# Mutating a nanobody against a Trichoplax calponin-homology domain

The target is a calponin-homology (CH) domain-containing protein from Trichoplax.

Target sequence: MADIAPGYWLSPPKTYSSRDKRDLGKEMKVLHWISAIIGRSLGDDNAPAKLRDGIALCELINQLQPGSVSSITRSRSSFGKIQNISKFLKAAELYGVNKEDLFLPSTLYDGHHMVEVINAIESLALRVSHML

Starting nanobody, numbered sequentially along the chain: QVQLVESGGGLVQAGGSLRLSCAASRSISSIDFFGWYRQAPGKQRELVADIDRDGSTDYADSVKGRFTIARDNAKNTAYLQMNSLKPEDTAVYYCNALKYRSIYLDLWGQGTQVTVSS

Modelled complex:
């Protein structure tokens, strides 16, 4: 009759829990990893703002596999920023990140569901670790 | 397969005008952004102009005041009006379209040649 504690069985479904479960420690770790690869500091915090224009992410994937993004747009328009994010996502999939682990450009650009963004970058980092 | 089709390119004298069009090869749901890129021989592709769903525009400094981007949302078509053309505007012009909520709806045209003679 009795379940184990109700909270234990109610581990949230992905669709409802992901929005507010930011892990700032993981975000800092990810920013540090990206910073090390691209050779410039993104700092320790505020990953949504630091990654929003897609430039650091495009630089990251180009360091991992040169030529992955042929041009990075430095326009201040939302089009250019969203284009950079889209270029990164396509390149990450080609590098080996599973499609289900990717996020939509709007997820990062609007700063919603940063857990999805961080998970995608961690999936990319795992692919680097298993590069054969 | 959906593709963008550019038209309106050609040869024009310096100071002249051209109007480029960009349309989806078949009907698709609304496009969030249209952008025009150009690529001259030996140079990287550069963003020239873009327009969002609400009609907000942005331009590269090199074309500001001479080029105008517009869109027809009902037809999923974008236009680039190019006035006061210069020889340095000579390039292949590419249309690009994005839907905000998809990484796989990043459509590109085949390009249309614009040649500006002095």
């Amino acid at each position: 009759m009795a379940d184990i504690a109700p909270g234990y069985w109610l581990s949230p479904p992905k669709t409802y829990s992901s929005r507010d479960k930011r892990d700032l420690g993981k975000e800092m770790k990810v920013l540090h990893w990206i910073s090390a690869i691209i050779g410039r500091s993104l700092g320790d915090d505020n990953a949504p703002a630091k990654l929003r224009d897609g430039i650091a992410l495009c630089e990251l994937i180009n360091q991992l596999q040169p030529g992955s993004v042929s041009s990075i747009t430095r326009s201040r328009s939302s089009f250019g920023k969203i284009q950079n994010i889209s270029k990164f996502l396509k390149a990450a999939e080609l590098y080996g990140v599973n499609k289900e682990d990717l996020f939509l450009p709007s997820t990062l650009y609007d700063g919603h569901h940063m857990v999805e963004v961080i998970n995608a970058i961690e999936s990319l980092a795992l692919r680097v670790s298993h590069m054969l | 397969q959906v593709q963008l089709v550019e038209s309106g390119g050609g040869l024009v004298q310096a100071g002249g005008s051209l109007r480029l069009s960009c349309a989806a090869s078949r009907s698709i749901s609304s496009i969030d952004f249209f952008g025009w890129y150009r690529q001259a021989p030996g140079k990287q592709r550069e963003l020239v102009a873009d327009i969002d769903r609400d009609g907000s525009t942005d331009y590269a400094d090199s074309v500001k005041g001479r080029f105008t981007i517009a869109r027809d949302n009902a037809k999923n078509t974008a236009y680039l009006q190019m006035n006061s053309l210069k020889p340095e505007d000579t390039a292949v012009y590419y249309c690009n379209a994005l839907k905000y909520r998809s990484i796989y709806l990043d459509l590109w045209g085949q390009g249309t040649q614009v040649t500006v003679s002095s």

All structures and binding effects here are predicted; none are measured.

## 1. Positions 35 and 104

The binder's Gly35 (CDR1) grazes target Phe79, while its Tyr104 (CDR3) hydrogen-bonds to target Glu93 and touches Lys99. With glycine 35 to threonine and tyrosine 104 to histidine, does the mutant at least match its parent, the best design so far?

No, it is predicted to fall far short. No reliable bound arrangement emerges, and either replacement could be responsible.

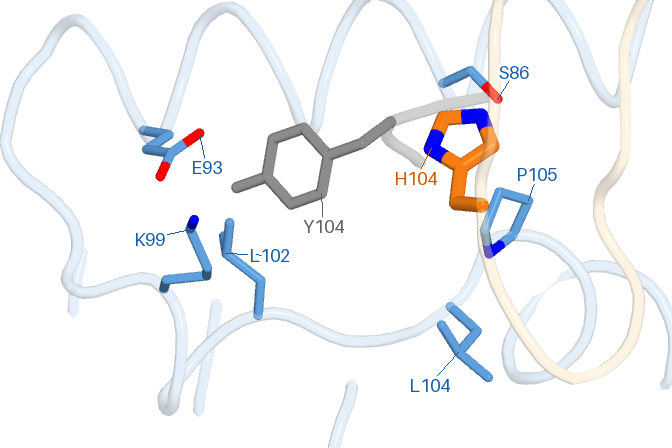
Tyrosine 104 to histidine, overlaid on the parent's pose near Glu93 and Lys99, with the old side chain gray, the new orange and target residues blue. These views use one predicted model apiece and draw its polar contacts as dashes; some don't hold up in repeat predictions, and the text doesn't count them.

## 2. Position 35

Is glycine 35 to asparagine worth making on its own, at that glancing contact with target Phe79?

Probably not; binding is predicted to fall. The mutant cannot be placed with confidence, perhaps because glycine leaves room that Phe79 needs.

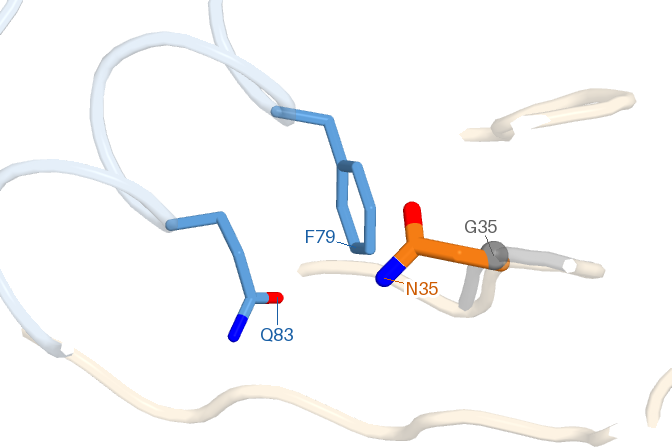
Glycine 35 to asparagine, overlaid on the parent's pose near Phe79 and Gln83.

## 3. Positions 33 and 50

Binder Phe33 (CDR1) rests against target Phe79 and Ile82; Asp50 (CDR2) touches Phe79 and hydrogen-bonds to target Ser77. How do phenylalanine 33 to methionine and aspartate 50 to proline affect the bound state?

It is predicted to be destabilised, and its geometry is uncertain. Losing an aromatic ring, losing a hydrogen bond or constraining the backbone could each contribute.

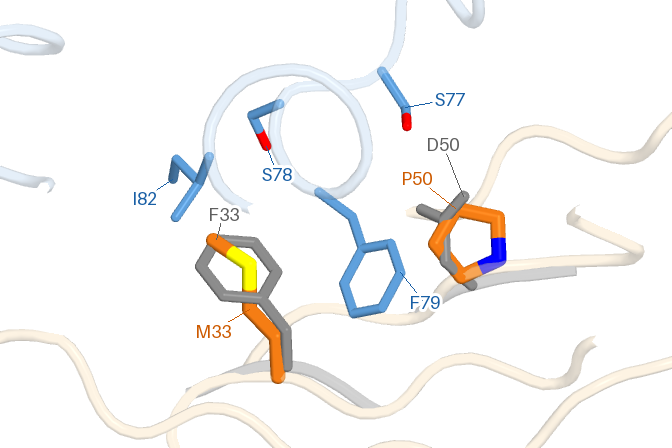
Phenylalanine 33 to methionine and aspartate 50 to proline, overlaid on the parent's pose near Ser77, Phe79 and Ile82.

## 4. Position 106

Binder Asp106 (CDR3) hydrogen-bonds to target Gln83 and forms a salt bridge with Lys90. Is aspartate 106 to glutamate an improvement?

Yes, a large predicted improvement, and this mutant becomes the parent. Glu106 keeps the salt bridge, hydrogen-bonds to target Ser86 and meets Tyr8, including through a backbone hydrogen bond. Binder Tyr104 moves from Glu93 and Lys99 to Tyr8, and framework Gln44 reaches target Ser70 and Ser71. The longer acid probably lets CDR3 settle differently while still pairing with Lys90.

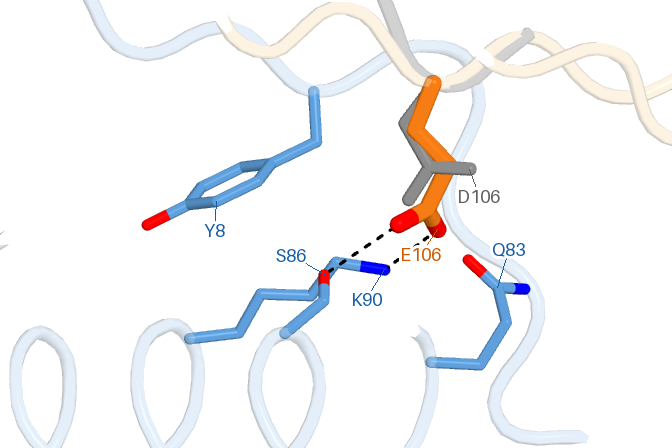
Aspartate 106 to glutamate near Tyr8, Gln83, Ser86 and Lys90, with the old binder overlaid on the new pose.

## 5. Positions 53 and 96

Binder Arg53 (CDR2) has no stable contact, while Asn96 (CDR3) touches target Phe79 and hydrogen-bonds to Gln83. Arginine 53 to serine with asparagine 96 to serine: keep, cut or indifferent?

Keep; predicted binding improves, and both carry forward. Ser53 also lacks contacts, and Ser96 retains the Gln83 bond without touching Phe79. Binder Lys64 moves away from the like-charged target Arg76. Less crowding or repulsion may help, but neither replacement is tested alone.

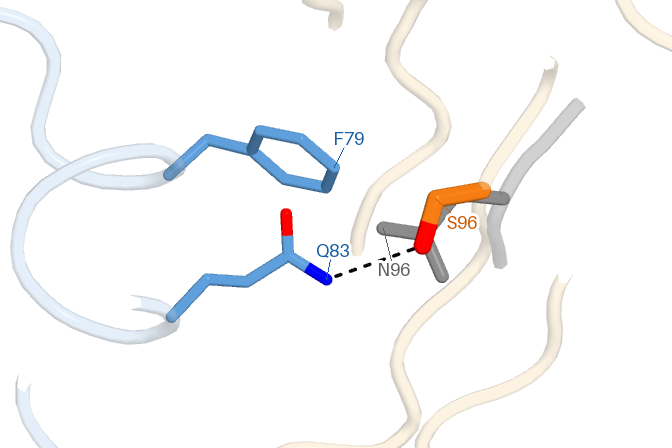
Asparagine 96 to serine near Phe79 and Gln83.

## 6. Positions 103 and 104

In CDR3, Ile103 now brushes target Leu10 and Pro12. Tyr104 touches Tyr8 and Pro105 and hydrogen-bonds to Ser86 and the Leu10 backbone. Does isoleucine 103 to serine with tyrosine 104 to tryptophan match the parent?

Yes, and it is predicted to surpass it, becoming the new parent. Ser103 makes no lasting contact, and Trp104 lies against target Ile82, Ser86 and Pro105. Its broader ring may cover these helical residues well enough to offset lost backbone bonds to Leu10 and Tyr8, though the gain belongs to the pair.

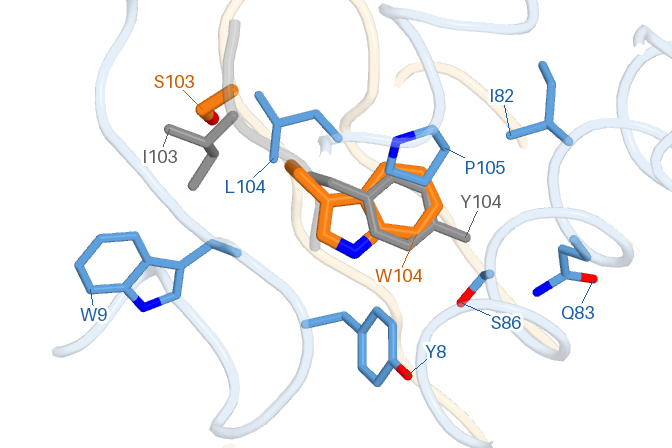
Tyrosine 104 to tryptophan and isoleucine 103 to serine near Ile82, Ser86 and Pro105.

## 7. Positions 33 and 100

Binder Phe33 covers target Phe79 and Ile82; Tyr100 (CDR3) touches Ile82 and Ser106 and hydrogen-bonds to Asp110. Are phenylalanine 33 to tyrosine and tyrosine 100 to proline worthwhile?

Probably not; a steep drop in binding is predicted. The binder shifts, Tyr33 adds target Ser78, and Pro100 keeps Ile82 and bonds to Ser106 through backbone. Binder Arg101 pairs with Asp110, but Glu106 loses its bond to Gln83. The missing Tyr100 side chain is a plausible cause.

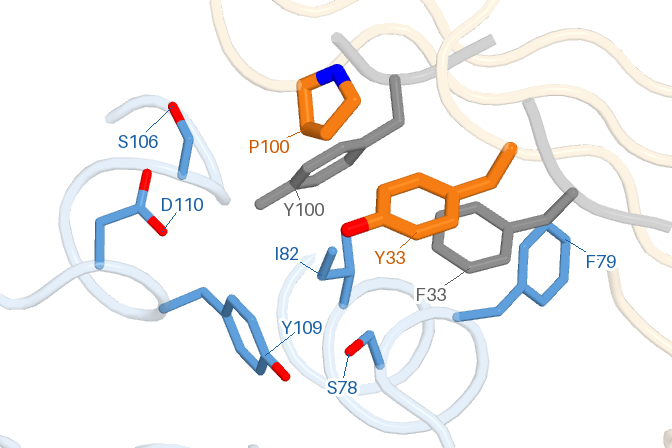
Tyrosine 100 to proline and phenylalanine 33 to tyrosine near Phe79, Ile82, Ser106 and Asp110.

## 8. Position 98

Binder Leu98 (CDR3) nestles against target Phe79, Ile82 and Gln83. What does leucine 98 to glutamine do to the bound state?

It is strongly destabilised in the prediction. Gln98 hydrogen-bonds to Gln83 and the Phe79 backbone but loses Ile82. Polar bonds apparently cannot replace hydrophobic contact here.

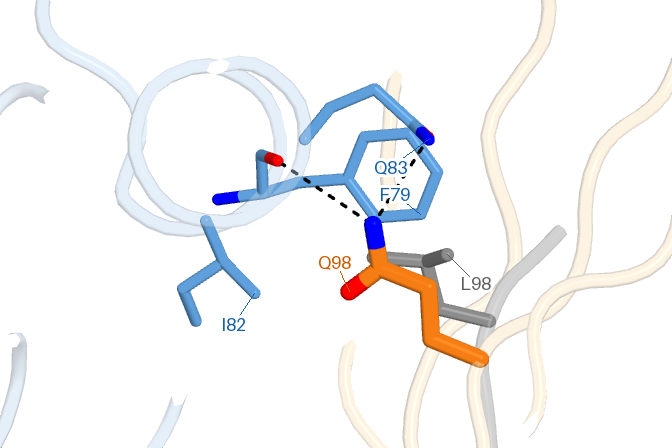
Leucine 98 to glutamine near Phe79, Ile82 and Gln83.

## 9. Position 105

Binder Leu105 (CDR3) has no consistent target partner. Does leucine 105 to phenylalanine improve on the parent?

No, it is a predicted step backward. Phe105 reaches target Trp9, and backbone bonds to Tyr8 and Leu10 return, but binder Tyr100 loses packing against Asp110. Engaging that target loop may draw CDR3 from a better position.

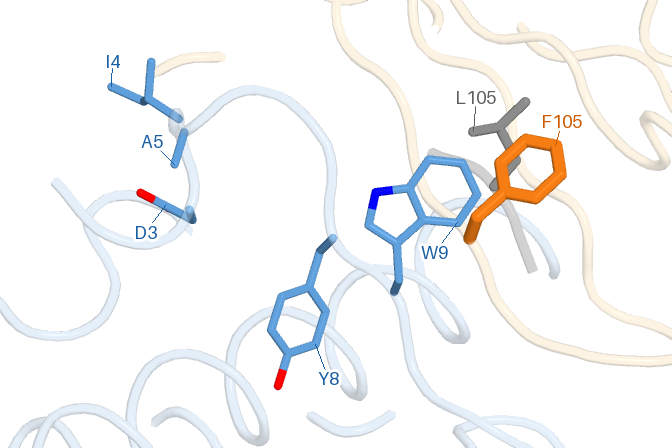
Leucine 105 to phenylalanine near Tyr8 and Trp9.

## 10. Positions 35 and 100

Binder Gly35 skims target Phe79, and Tyr100 bonds to Asp110. What is the call on glycine 35 to serine with tyrosine 100 to phenylalanine?

Cut; predicted binding worsens greatly. Ser35 still only skims Phe79. Phe100 touches target Ile82, Pro105, Ser106 and Tyr109 but has no hydroxyl for Asp110. The binder shifts, gaining salt bridges while framework Tyr37 and Leu47 lose packing. Either replacement could be the cause.

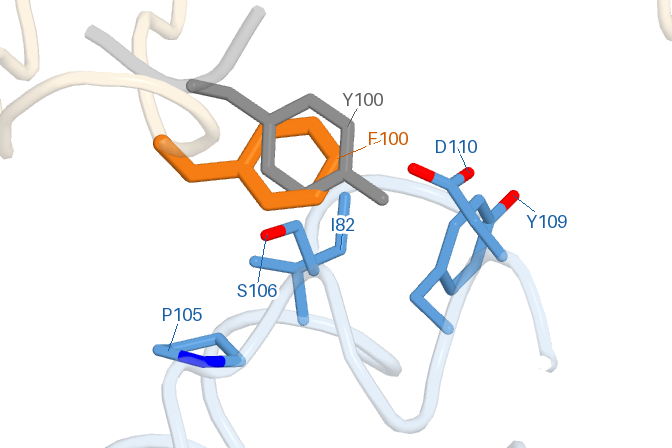
Tyrosine 100 to phenylalanine near Ile82, Pro105, Ser106, Tyr109 and Asp110.

## 11. Position 100

Binder Tyr100 spans target Ile82, Ser106 and Asp110. Does tyrosine 100 to serine alone hold the parent's level?

No, predicted binding falls far below it. Ser100 loses all stable contact, the binder moves, and Glu106 loses its bond to target Ser86. A hydroxyl seems insufficient without the ring's reach and surface.

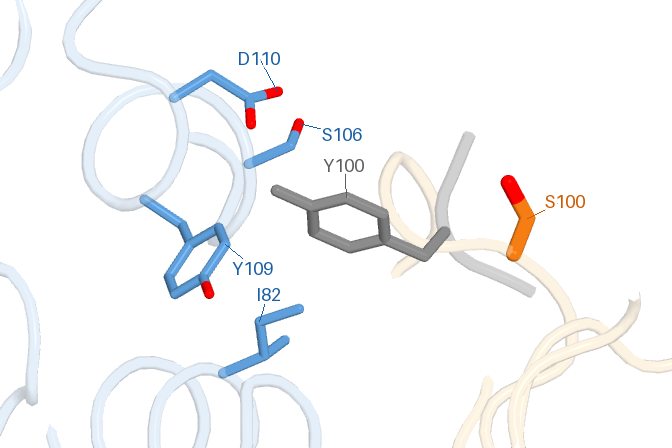
Tyrosine 100 to serine near Ile82, Ser106 and Asp110.

## 12. Position 35

Is glycine 35 to glutamate worth making where the binder just meets target Phe79?

Probably not; binding is expected to fall sharply. No dependable complex is found, plausibly because a long, charged side chain crowds this hydrophobic site.

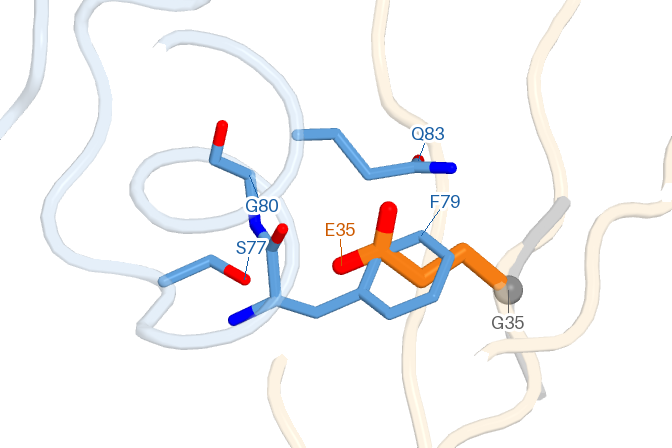
Glycine 35 to glutamate, overlaid on the parent's pose near Phe79 and Gln83.

## 13. Position 27

Binder Ser27 (CDR1) stays clear of the target. How does serine 27 to lysine affect the bound state?

It is predicted to be essentially unaltered, and the parent stays. Lys27 also finds no partner, so its charge probably matters little.

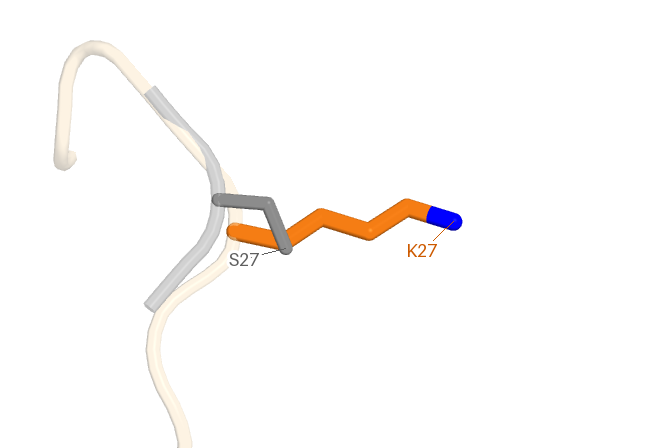
Serine 27 to lysine, with no target residue close enough to draw.

## 14. Positions 100 and 104

Binder Tyr100 and Trp104 both touch target Ile82, reaching Asp110 and Pro105 respectively. Is tyrosine 100 to valine with tryptophan 104 to leucine an improvement?

No, it is a large predicted setback. Val100 only grazes Ile82. Leu104 keeps Ser86 and Pro105 but trades Ile82 for target Tyr8 and Leu10. Removing both rings probably leaves Ile82 poorly covered.

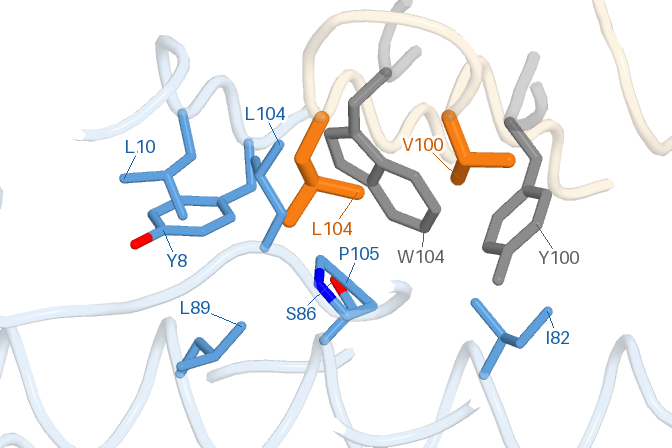
Tryptophan 104 to leucine and tyrosine 100 to valine near Tyr8, Leu10, Ile82, Ser86 and Pro105.

## 15. Positions 33 and 50

Binder Phe33 and Asp50 flank target Phe79, with Asp50 bonding to Ser77. Should phenylalanine 33 to tryptophan and aspartate 50 to tyrosine be kept?

Cut them; predicted binding is much worse. No convincing bound position emerges, and the larger rings may leave Phe79 too little space.

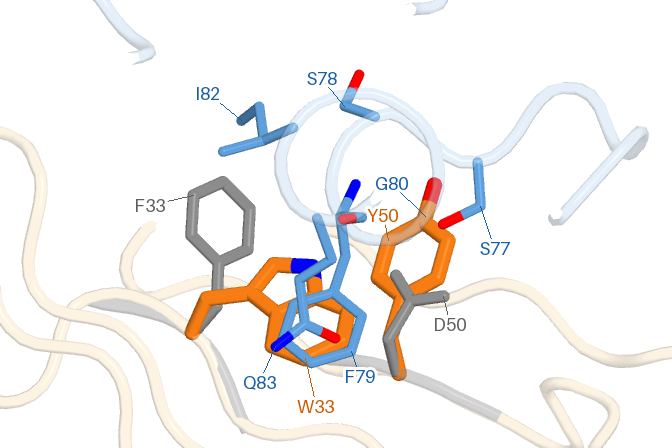
Aspartate 50 to tyrosine and phenylalanine 33 to tryptophan, overlaid on the parent's pose near Ser77, Phe79 and Ile82.

## 16. Positions 29 and 50

Binder Ser29 (CDR1) lacks a regular contact, whereas Asp50 meets target Ser77 and Phe79. Does serine 29 to tyrosine with aspartate 50 to phenylalanine measure up to the parent?

No, it is predicted to fall far short, with its placement unresolved. Phenylalanine's ring cannot supply the Ser77 hydrogen bond, although Tyr29 may also contribute.

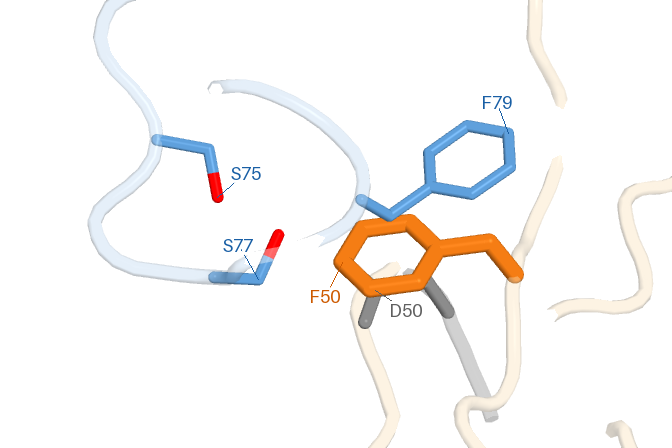
Aspartate 50 to phenylalanine near Ser75, Ser77 and Phe79.

## 17. Positions 26 and 35

In CDR1, Arg26 has no stable contact and Gly35 lightly touches target Phe79. Are arginine 26 to phenylalanine and glycine 35 to valine worth it?

Probably not; a large loss of binding is predicted. Phe26 finds no partner, while Val35 presses against Phe79. The binder shifts, Tyr37 and Ser96 lose interactions with target Gln83, and Leu47 leaves Thr73. Filling glycine's space may push the surfaces out of register.

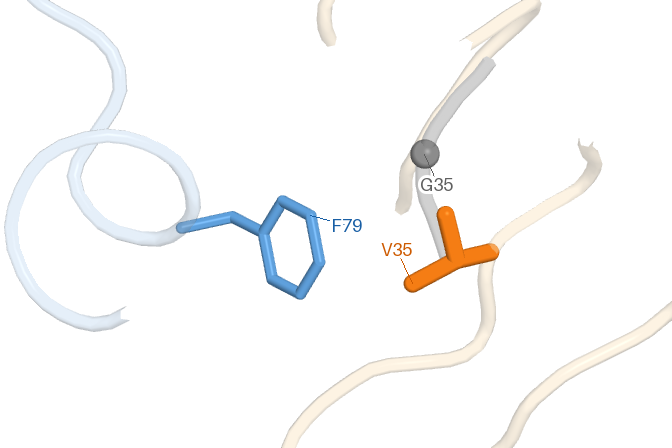
Glycine 35 to valine beside Phe79.

## What this target wants

The best design is mutant 6, carrying Ser53, Ser96, Ser103, Trp104 and Glu106. It is predicted to bind far better than the start, with a confidently modelled interface.

Final sequence: QVQLVESGGGLVQAGGSLRLSCAASRSISSIDFFGWYRQAPGKQRELVADIDSDGSTDYADSVKGRFTIARDNAKNTAYLQMNSLKPEDTAVYYCSALKYRSSWLELWGQGTQVTVSS

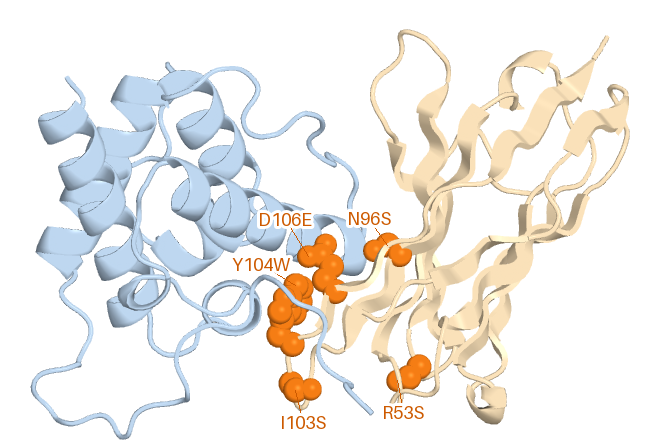
The final complex, with the target pale blue, the binder pale orange and side chains that differ from the start as orange spheres.

The predictions favor enclosing target Phe79 and Ile82 in hydrophobic side chains. Binder Phe33, Tyr37, Leu47 and Leu98 surround Phe79, with Gly35 leaving room, while Phe33, Leu98, Tyr100 and Trp104 cover Ile82.

Around this core, they favor polar groups of suitable reach: glutamate at binder 106 for target Lys90, Ser86 and Gln83, tyrosine at 100 for Asp110, a small polar residue at 96 for Gln83, and aspartate at 50 for Ser77. Support for positions 33, 50, 96 and 104 comes from paired replacements and is less certain.

They disfavor adding a side chain at 35, making 98 polar, shrinking 100 and, more tentatively, putting rings at 50. New contacts, such as Phe105 with target Trp9, can accompany weaker predicted binding when existing ones are disturbed.